Target, an XRE-family helix-turn-helix transcriptional regulator from Microbacterium (possibly one domain of it): MWSRLEAQQFGARVRQLRTQSDLTQEQLAQLVGLTQNHVQLLEAGRNSSKADGPASNPRMTTVYRIADAFGLTPHDLLPAGSATPEE

Starting binder, a 116-residue nanobody: QVQLVESGGGLVRTGGSLRLSCAASGSILGKYSFKWYRQAPGLQREWIATILSRDYVAYASSVEGRFTGSRENEETVYLYLNNLEPEDTAVYYCEVVVLFSPDSYWGQGTQVTVSS

Predicted complex (target, then binder):
Amino acid sequence: MWSRLEAQQFGARVRQLRTQSDLTQEQLAQLVGLTQNHVQLLEAGRNSSKADGPASNPRMTTVYRIADAFGLTPHDLLPAGSATPEE
Amino acid sequence: QVQLVESGGGLVRTGGSLRLSCAASGSILGKYSFKWYRQAPGLQREWIATILSRDYVAYASSVEGRFTGSRENEETVYLYLNNLEPEDTAVYYCEVVVLFSPDSYWGQGTQVTVSS
């Protein structure tokens, strides 16, 4: 399931890819069709600048664009499942 | 062992062009990106470009519009240097960075000298 933990883990992986590549948040945003503020929030796992605001919830098209830019799959970016389906 | 070899440097006049290449030999496991840097005498090493995939290249503002990076295949990238000026004189390095890993590999560098 997607929670604040998954949002933060996804954001941390995006930040790692960006910094490993020496990209600014603006450069990553331009490459994947986002705004710089959107990238900043995604990396923080947030949907707003407020510290206790809602968690980010990226669209799957966003996940695919970021993965494609780095030659990865969505699986490489998405956090390992923190919940196992019972059924 | 993985080894990166840059080539294509040389002496060129102001306004000239060069093509640098970086070739990885050996096997690099995992996904990786190529980066280009340069270091002029007495200065700190400067990031120039990151070649993420065939369709995605990011540039430092200092070279955008004049330099073009491209990826030939999994193991080889190019950096096209156009409209060269004396301030572009430097040793040009390539680095391979393994994504999600602390591992990276560097080439020995290739000298580019731009005369007036």

The site is mostly helical. It includes the target's hydrophobic L17, L31, A69 and F70 and polar R13, Q16, Q20, S21, Q27 and D68, with D22, L23, G71 and L72 in loops. Residues are numbered sequentially along each chain, without an antibody scheme. All structures and binding outcomes here are computed rather than measured. Each trial makes substitutions in the baseline, the best binder so far.

Trial 1. The binder's K31 in CDR1 rests on the target's L72. In CDR2, L52 lies against A69 and F70, and the backbone of Y59 hydrogen-bonds to Q27. If the baseline acquires K31Q+L52W+Y59S, which way does binding move?

Result: Downward, by prediction. Q31 still meets L72, but W52 trades A69 for the target's L17, Q20 and S21, and S59 has no steady contact. The target's D22 loses its hydrogen bond from the binder's Y37 and bonds to W47 and T50 instead. The large indole may shift the binder, though no substitution is isolated.

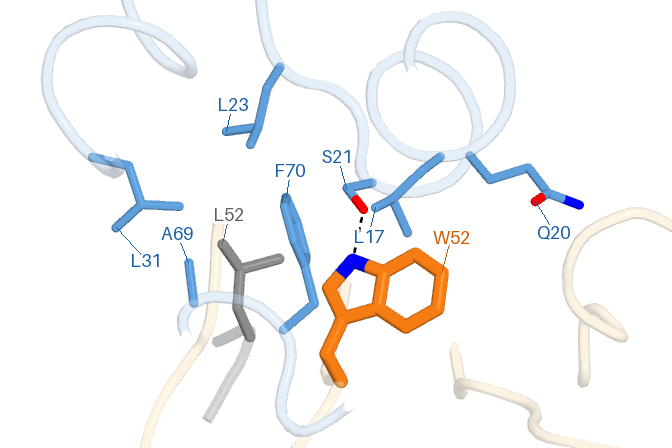
L52W near the target's L17, Q20, S21, A69 and F70, with the old side chain gray, the new one orange and target residues blue. Only one of the repeated predictions is pictured each time, with dashes for its possible hydrogen bonds; a bond that most other predictions lack is treated as absent in the text.

Trial 2. Y56 in CDR2 lies against the target's L31, D68 and A69. Is Y56F worth making?

Result: Not for binding; little change is expected. F56 keeps L31 and A69 and lets go of D68, suggesting that the tyrosine hydroxyl adds little.

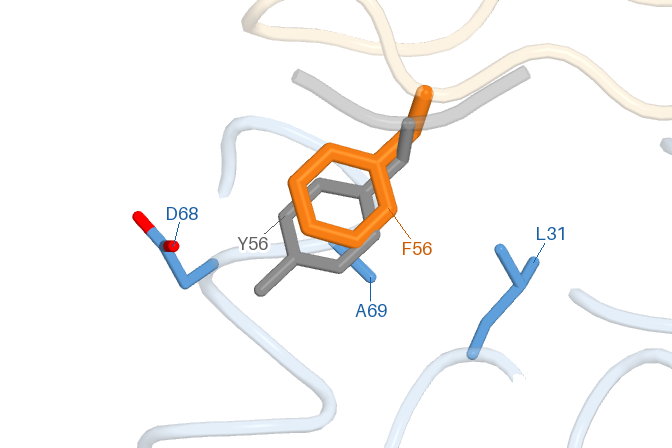
Y56F beside the target's L31, D68 and A69.

Trial 3. F100 in CDR3 sits among the target's R13, Q16, L17 and L72, its backbone hydrogen-bonded to Q20. Does F100R strengthen or weaken the complex?

Result: It weakens it greatly in the prediction. The binder cannot be placed reliably, so no new contacts can be read. A positive charge probably suits neither the leucines nor the like-charged R13.

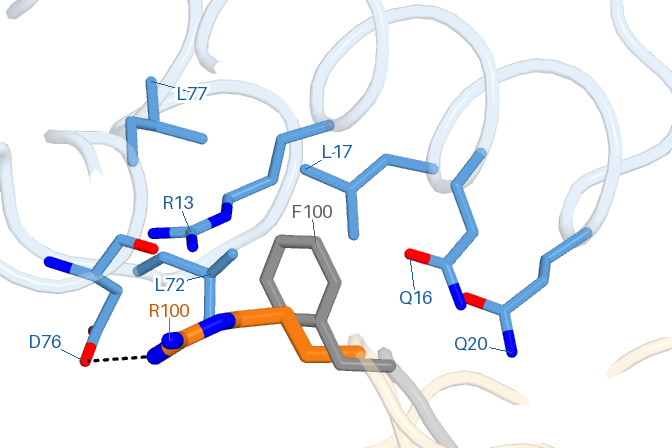
F100R among the target's R13, Q16, L17, Q20 and L72.

Trial 4. Suppose Y56G removes the binder side chain that covers the target's L31, D68 and A69. Where does binding go?

Result: Probably nowhere; the prediction stays about flat. G56 only grazes L31. The tyrosine ring apparently contributes little overall, despite its contacts.

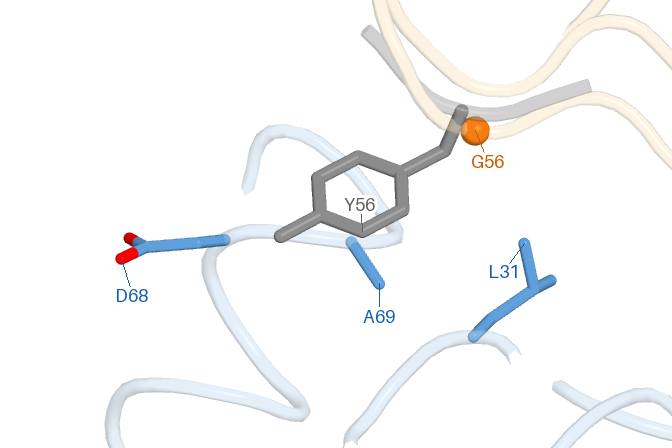
Y56G with the target's L31, D68 and A69.

Trial 5. T50 in CDR2 touches the target's S21 and hydrogen-bonds to its backbone. In CDR3, V97 rests on Q20, and the backbone of S101 bonds to that same glutamine. Is T50Q+V97T+S101Y worthwhile?

Result: Probably not; binding is predicted to fall. The new residues keep those contacts, and F100 adds a backbone bond to Q16. However, the binder's K35 loses its bond to the Q20 backbone, and framework residues Y37 and W47 let go of D22. The cost may lie with these neighbours.

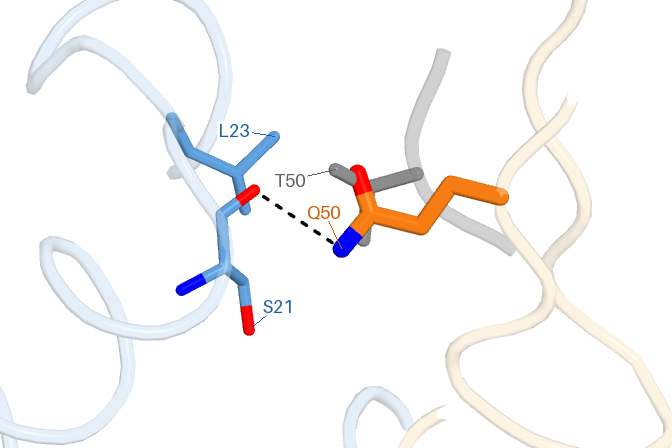
T50Q beside the target's S21 and L23.

Trial 6. The binder's F100 contacts the target's R13, Q16, L17 and L72. Does F100I make the complex stronger or weaker?

Result: Weaker, as modelled. I100 keeps R13, both leucines and the backbone bond to Q20, but exchanges Q16 for D76, while the binder's L99 picks up F70. Hydrophobicity alone seems insufficient here; a broad, flat ring probably fits better than a branched chain.

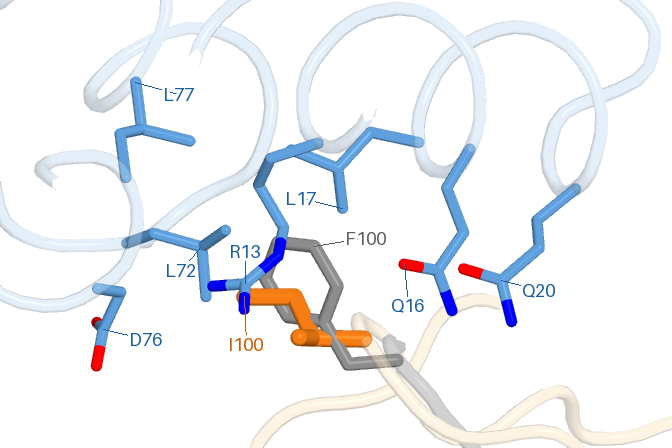
F100I with the target's R13, Q16, L17, L72 and D76.

Trial 7. With Y56W replacing the binder ring that meets the target's L31, D68 and A69, in which direction does binding move?

Result: Neither way to speak of, by prediction. W56 keeps L31 and A69, loses D68 and reaches V32. Extra hydrophobic surface seems to earn as little here as removing the ring costs.

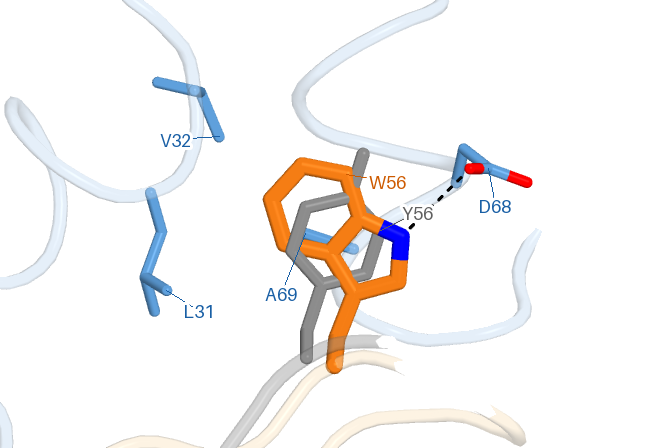
Y56W against the target's L31, V32, D68 and A69.

Trial 8. In CDR2, T50 bonds to the backbone of the target's S21, V57 brushes L31, and A58 lightly touches L23 and L31. Is T50Y+V57T+A58V worth adopting?

Result: Probably not; a large drop in binding is predicted. Y50 still hydrogen-bonds to S21, V58 presses on L23 and L31, and T57 makes no lasting contact. The binder's Y37 and W47 lose D22, and Y59 loses Q27. Added bulk at 50 and 58 may push this face away from the target.

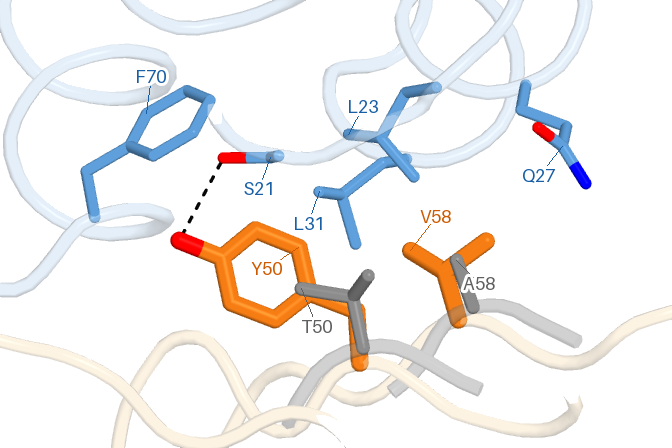
T50Y and A58V near the target's S21, L23, Q27 and L31.

Trial 9. The binder's K31 meets the target's L72, Y56 covers L31, D68 and A69, and A58 grazes L23 and L31. Does K31R+Y56F+A58L tighten or loosen the complex?

Result: It is predicted to loosen it. R31 and F56 keep the old partners, and L58 settles on L23. The binder's Y37 and W47 again release D22, and T50 loses its bond to the S21 backbone. Since Y56F alone is neutral, suspicion falls on the other substitutions, especially the larger residue at 58.

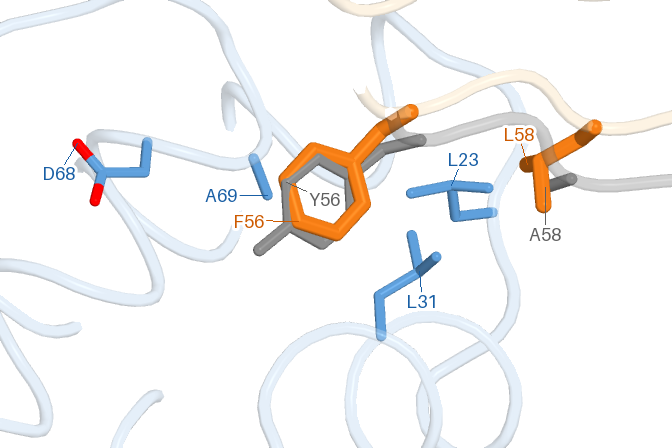
Y56F and A58L with the target's L23, L31, D68 and A69.

Trial 10. The binder's K31 rests on the target's L72, S53 in CDR2 skims D68, A69 and G71, and L99 in CDR3 contacts L17 and L72. Given K31L+S53K+L99Q, where does binding head?

Result: Downward, in the prediction. The new leucine at 31 keeps L72 and K53 lies against G71, but Q99 retains only L17. A polar amide on this hydrophobic patch is a plausible cause, though it is not tested alone.

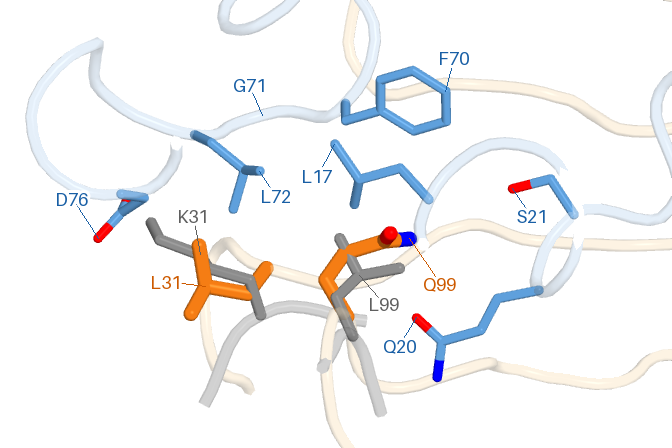
L99Q and K31L near the target's L17, F70, G71 and L72.

Trial 11. The binder's A58 is only just in reach of the target's L23 and L31. Does A58Y pay off?

Result: Probably not; weaker binding is expected. Y58 lies against L23, but the hydrogen bonds from the binder's Y37 to D22 and from Y59 to Q27 disappear. This single substitution suggests that bulk at 58 disturbs the polar contacts around it, which also fits the valine and leucine variants.

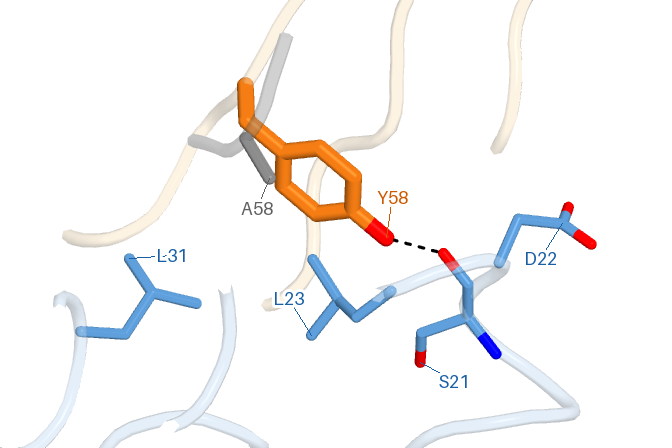
A58Y beside the target's S21, D22, L23 and L31.

Trial 12. The binder's S53 makes glancing contact with the target's D68, A69 and G71. Does S53T strengthen or weaken the complex?

Result: It does neither, as modelled. T53 rests on F70, a natural partner for its extra methyl group, but that contact seems too modest to matter alone.

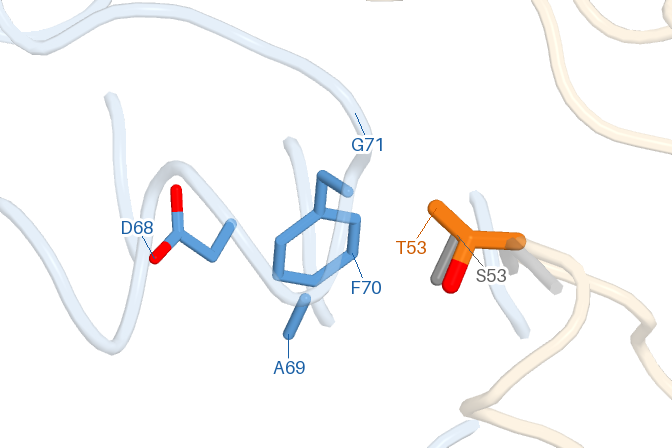
S53T near the target's D68, A69, F70 and G71.

Trial 13. In CDR2, L52 meets the target's A69 and F70, Y56 covers L31, D68 and A69, and A58 brushes L23 and L31. If the baseline takes on L52F+Y56F+A58I, how does binding respond?

Result: It falls steeply in the prediction. F52 trades A69 for S21, F56 drops D68, and I58 leans on L23. The binder's T50 loses S21 altogether, and Y37 loses D22. Enlarging both 52 and 58 may crowd the interface, echoing the earlier W52 and Y58 designs.

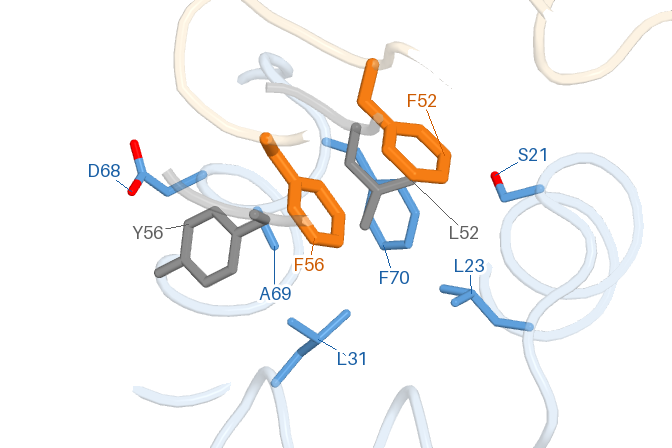
L52F and Y56F with the target's S21, L31, D68, A69 and F70.

Trial 14. The binder still has Y56 against the target's L31, D68 and A69. Is Y56H worth making?

Result: Probably, yes. A gain in binding is predicted, and Y56H joins the baseline. H56 touches the same residues, so the contacts do not explain the gain. A compact polar ring might suit the acidic D68 better than phenylalanine, tryptophan, tyrosine or glycine does, but that is conjecture.

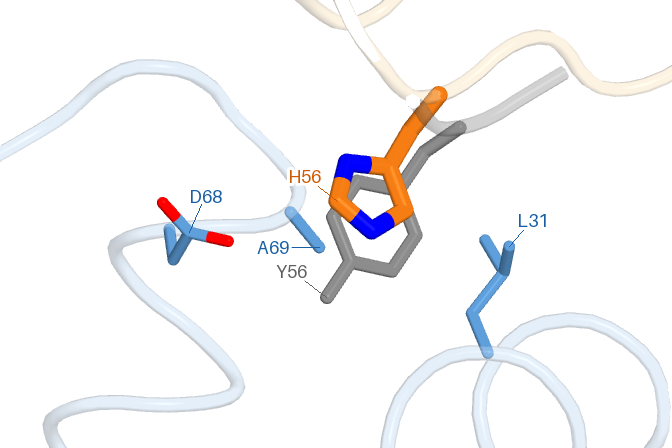
Y56H beside the target's L31, D68 and A69.

Trial 15. The binder's T50 bonds to the backbone of the target's S21, L99 contacts L17 and L72, and the S101 backbone bonds to Q20. Does T50A+L99F+S101D reinforce or weaken the complex?

Result: It is expected to weaken it. F99 adds F70 and D101 keeps the Q20 bond, but A50 touches S21 without hydrogen-bonding. The binder's K35 also stops pressing on D22, and L52 leaves L23. The missing threonine hydroxyl could be responsible, as could the new ring or charge.

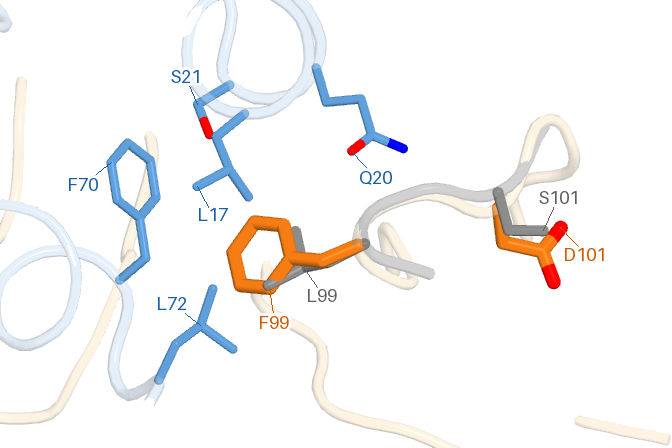
L99F and S101D near the target's L17, Q20, F70 and L72.

Trial 16. S33 in CDR1 and P102 in CDR3 have no stable target contact, while S53 now hydrogen-bonds to the backbone of the target's A69. With S33V+S53T+P102N, which way does binding go?

Result: Upward, by prediction, and all three substitutions are carried forward. T53 keeps the bond and nestles against A69 and F70, V33 grazes S21 and F70, and N102 remains without a steady partner. The binder's L52 exchanges L23 for A69, and L99 gains F70. Closer packing around F70 may explain the gain, but S53T alone is neutral on the earlier baseline, and no single substitution can take the credit.

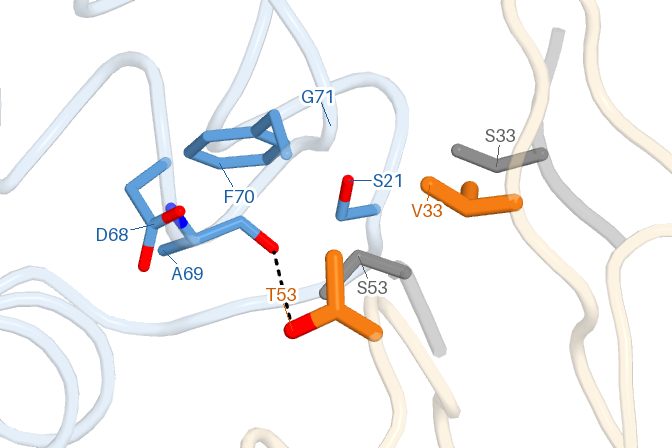
S53T and S33V around the target's S21, A69 and F70.

Trial 17. V97 in CDR3 rests on the target's Q20. Is V97P worthwhile?

Result: Probably not; binding is predicted to decline. P97 only skims Q20. Some binder residues gain contacts, including V33 with F70 and K35 with Q20, but K31 loses L72, H56 loses A69 and L99 loses F70. Proline restricts the backbone and may reshape the start of CDR3.

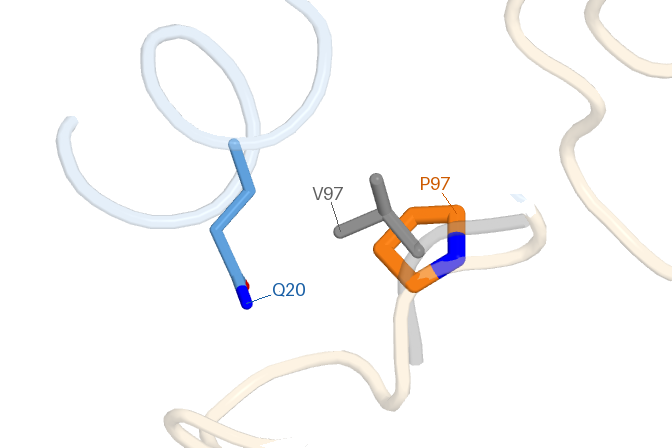
V97P beside the target's Q20.

Trial 18. The binder's K31 meets the target's L72, and L99 covers L17, F70 and L72. K35 in CDR1 bonds to the Q20 backbone, touches S21 and forms a salt bridge with D22. Does K31Y+K35H+L99P strengthen or weaken the complex?

Result: It weakens it, as modelled. H35 bonds to the S21 backbone and touches D22 and L23, but the salt bridge is gone. Y31 only brushes F70, P99 keeps just L17, and the binder's Y37 and W47 release D22. Lost charge pairing and lost cover of L72 could both contribute.

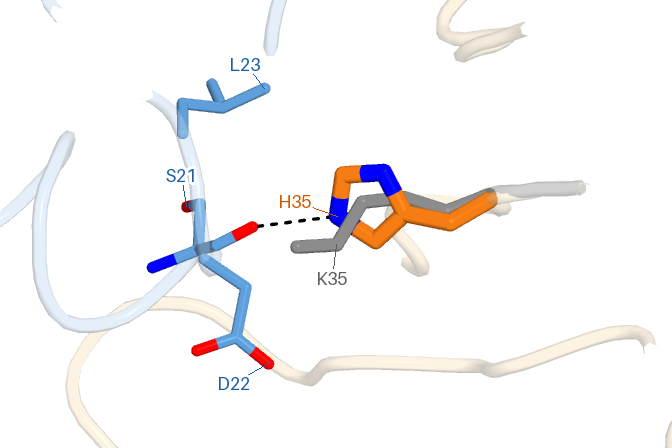
K35H near the target's S21, D22 and L23, with the old binder laid onto the new pose.

The best design overall carries S33V+S53T+Y56H+P102N. It is predicted to bind far better than the starting nanobody, with a confidently modelled interface.

Final binder: QVQLVESGGGLVRTGGSLRLSCAASGSILGKYVFKWYRQAPGLQREWIATILTRDHVAYASSVEGRFTGSRENEETVYLYLNNLEPEDTAVYYCEVVVLFSNDSYWGQGTQVTVSS

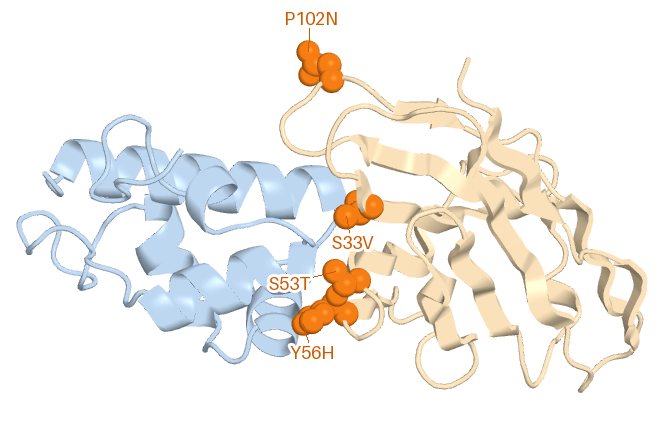
The whole final complex, with the target pale blue, the binder pale orange and the side chains that differ from the start as orange spheres.

The predictions favor a binder that covers the target's L17, F70 and L72 with hydrophobic side chains. The clearest preference is phenylalanine at binder position 100, where isoleucine does worse and arginine far worse. Leucine at 99 accompanies it in the best design, and valine outperforms proline at 97. The backbones of CDR3 residues 98, 100 and 101 hydrogen-bond to the target's Q20.

At the target's S21 and D22, the predictions favor keeping the polar network: the positive charge of the binder's K35, the hydroxyls of Y37 and T50, and the packing of W47. Every variant that loses the Y37 bond to D22 fares worse, although that loss may only be a sign of a shifted binder.

In CDR2 they favor modest side chains: alanine at 58, leucine at 52, and histidine at the otherwise tolerant 56. Threonine at 53 is favored in company with V33 and N102. Bulk at 58 is best avoided, and probably at 50 and 52 too, though those two are changed only in combinations. Added contact there repeatedly comes with the loss of hydrogen bonds nearby.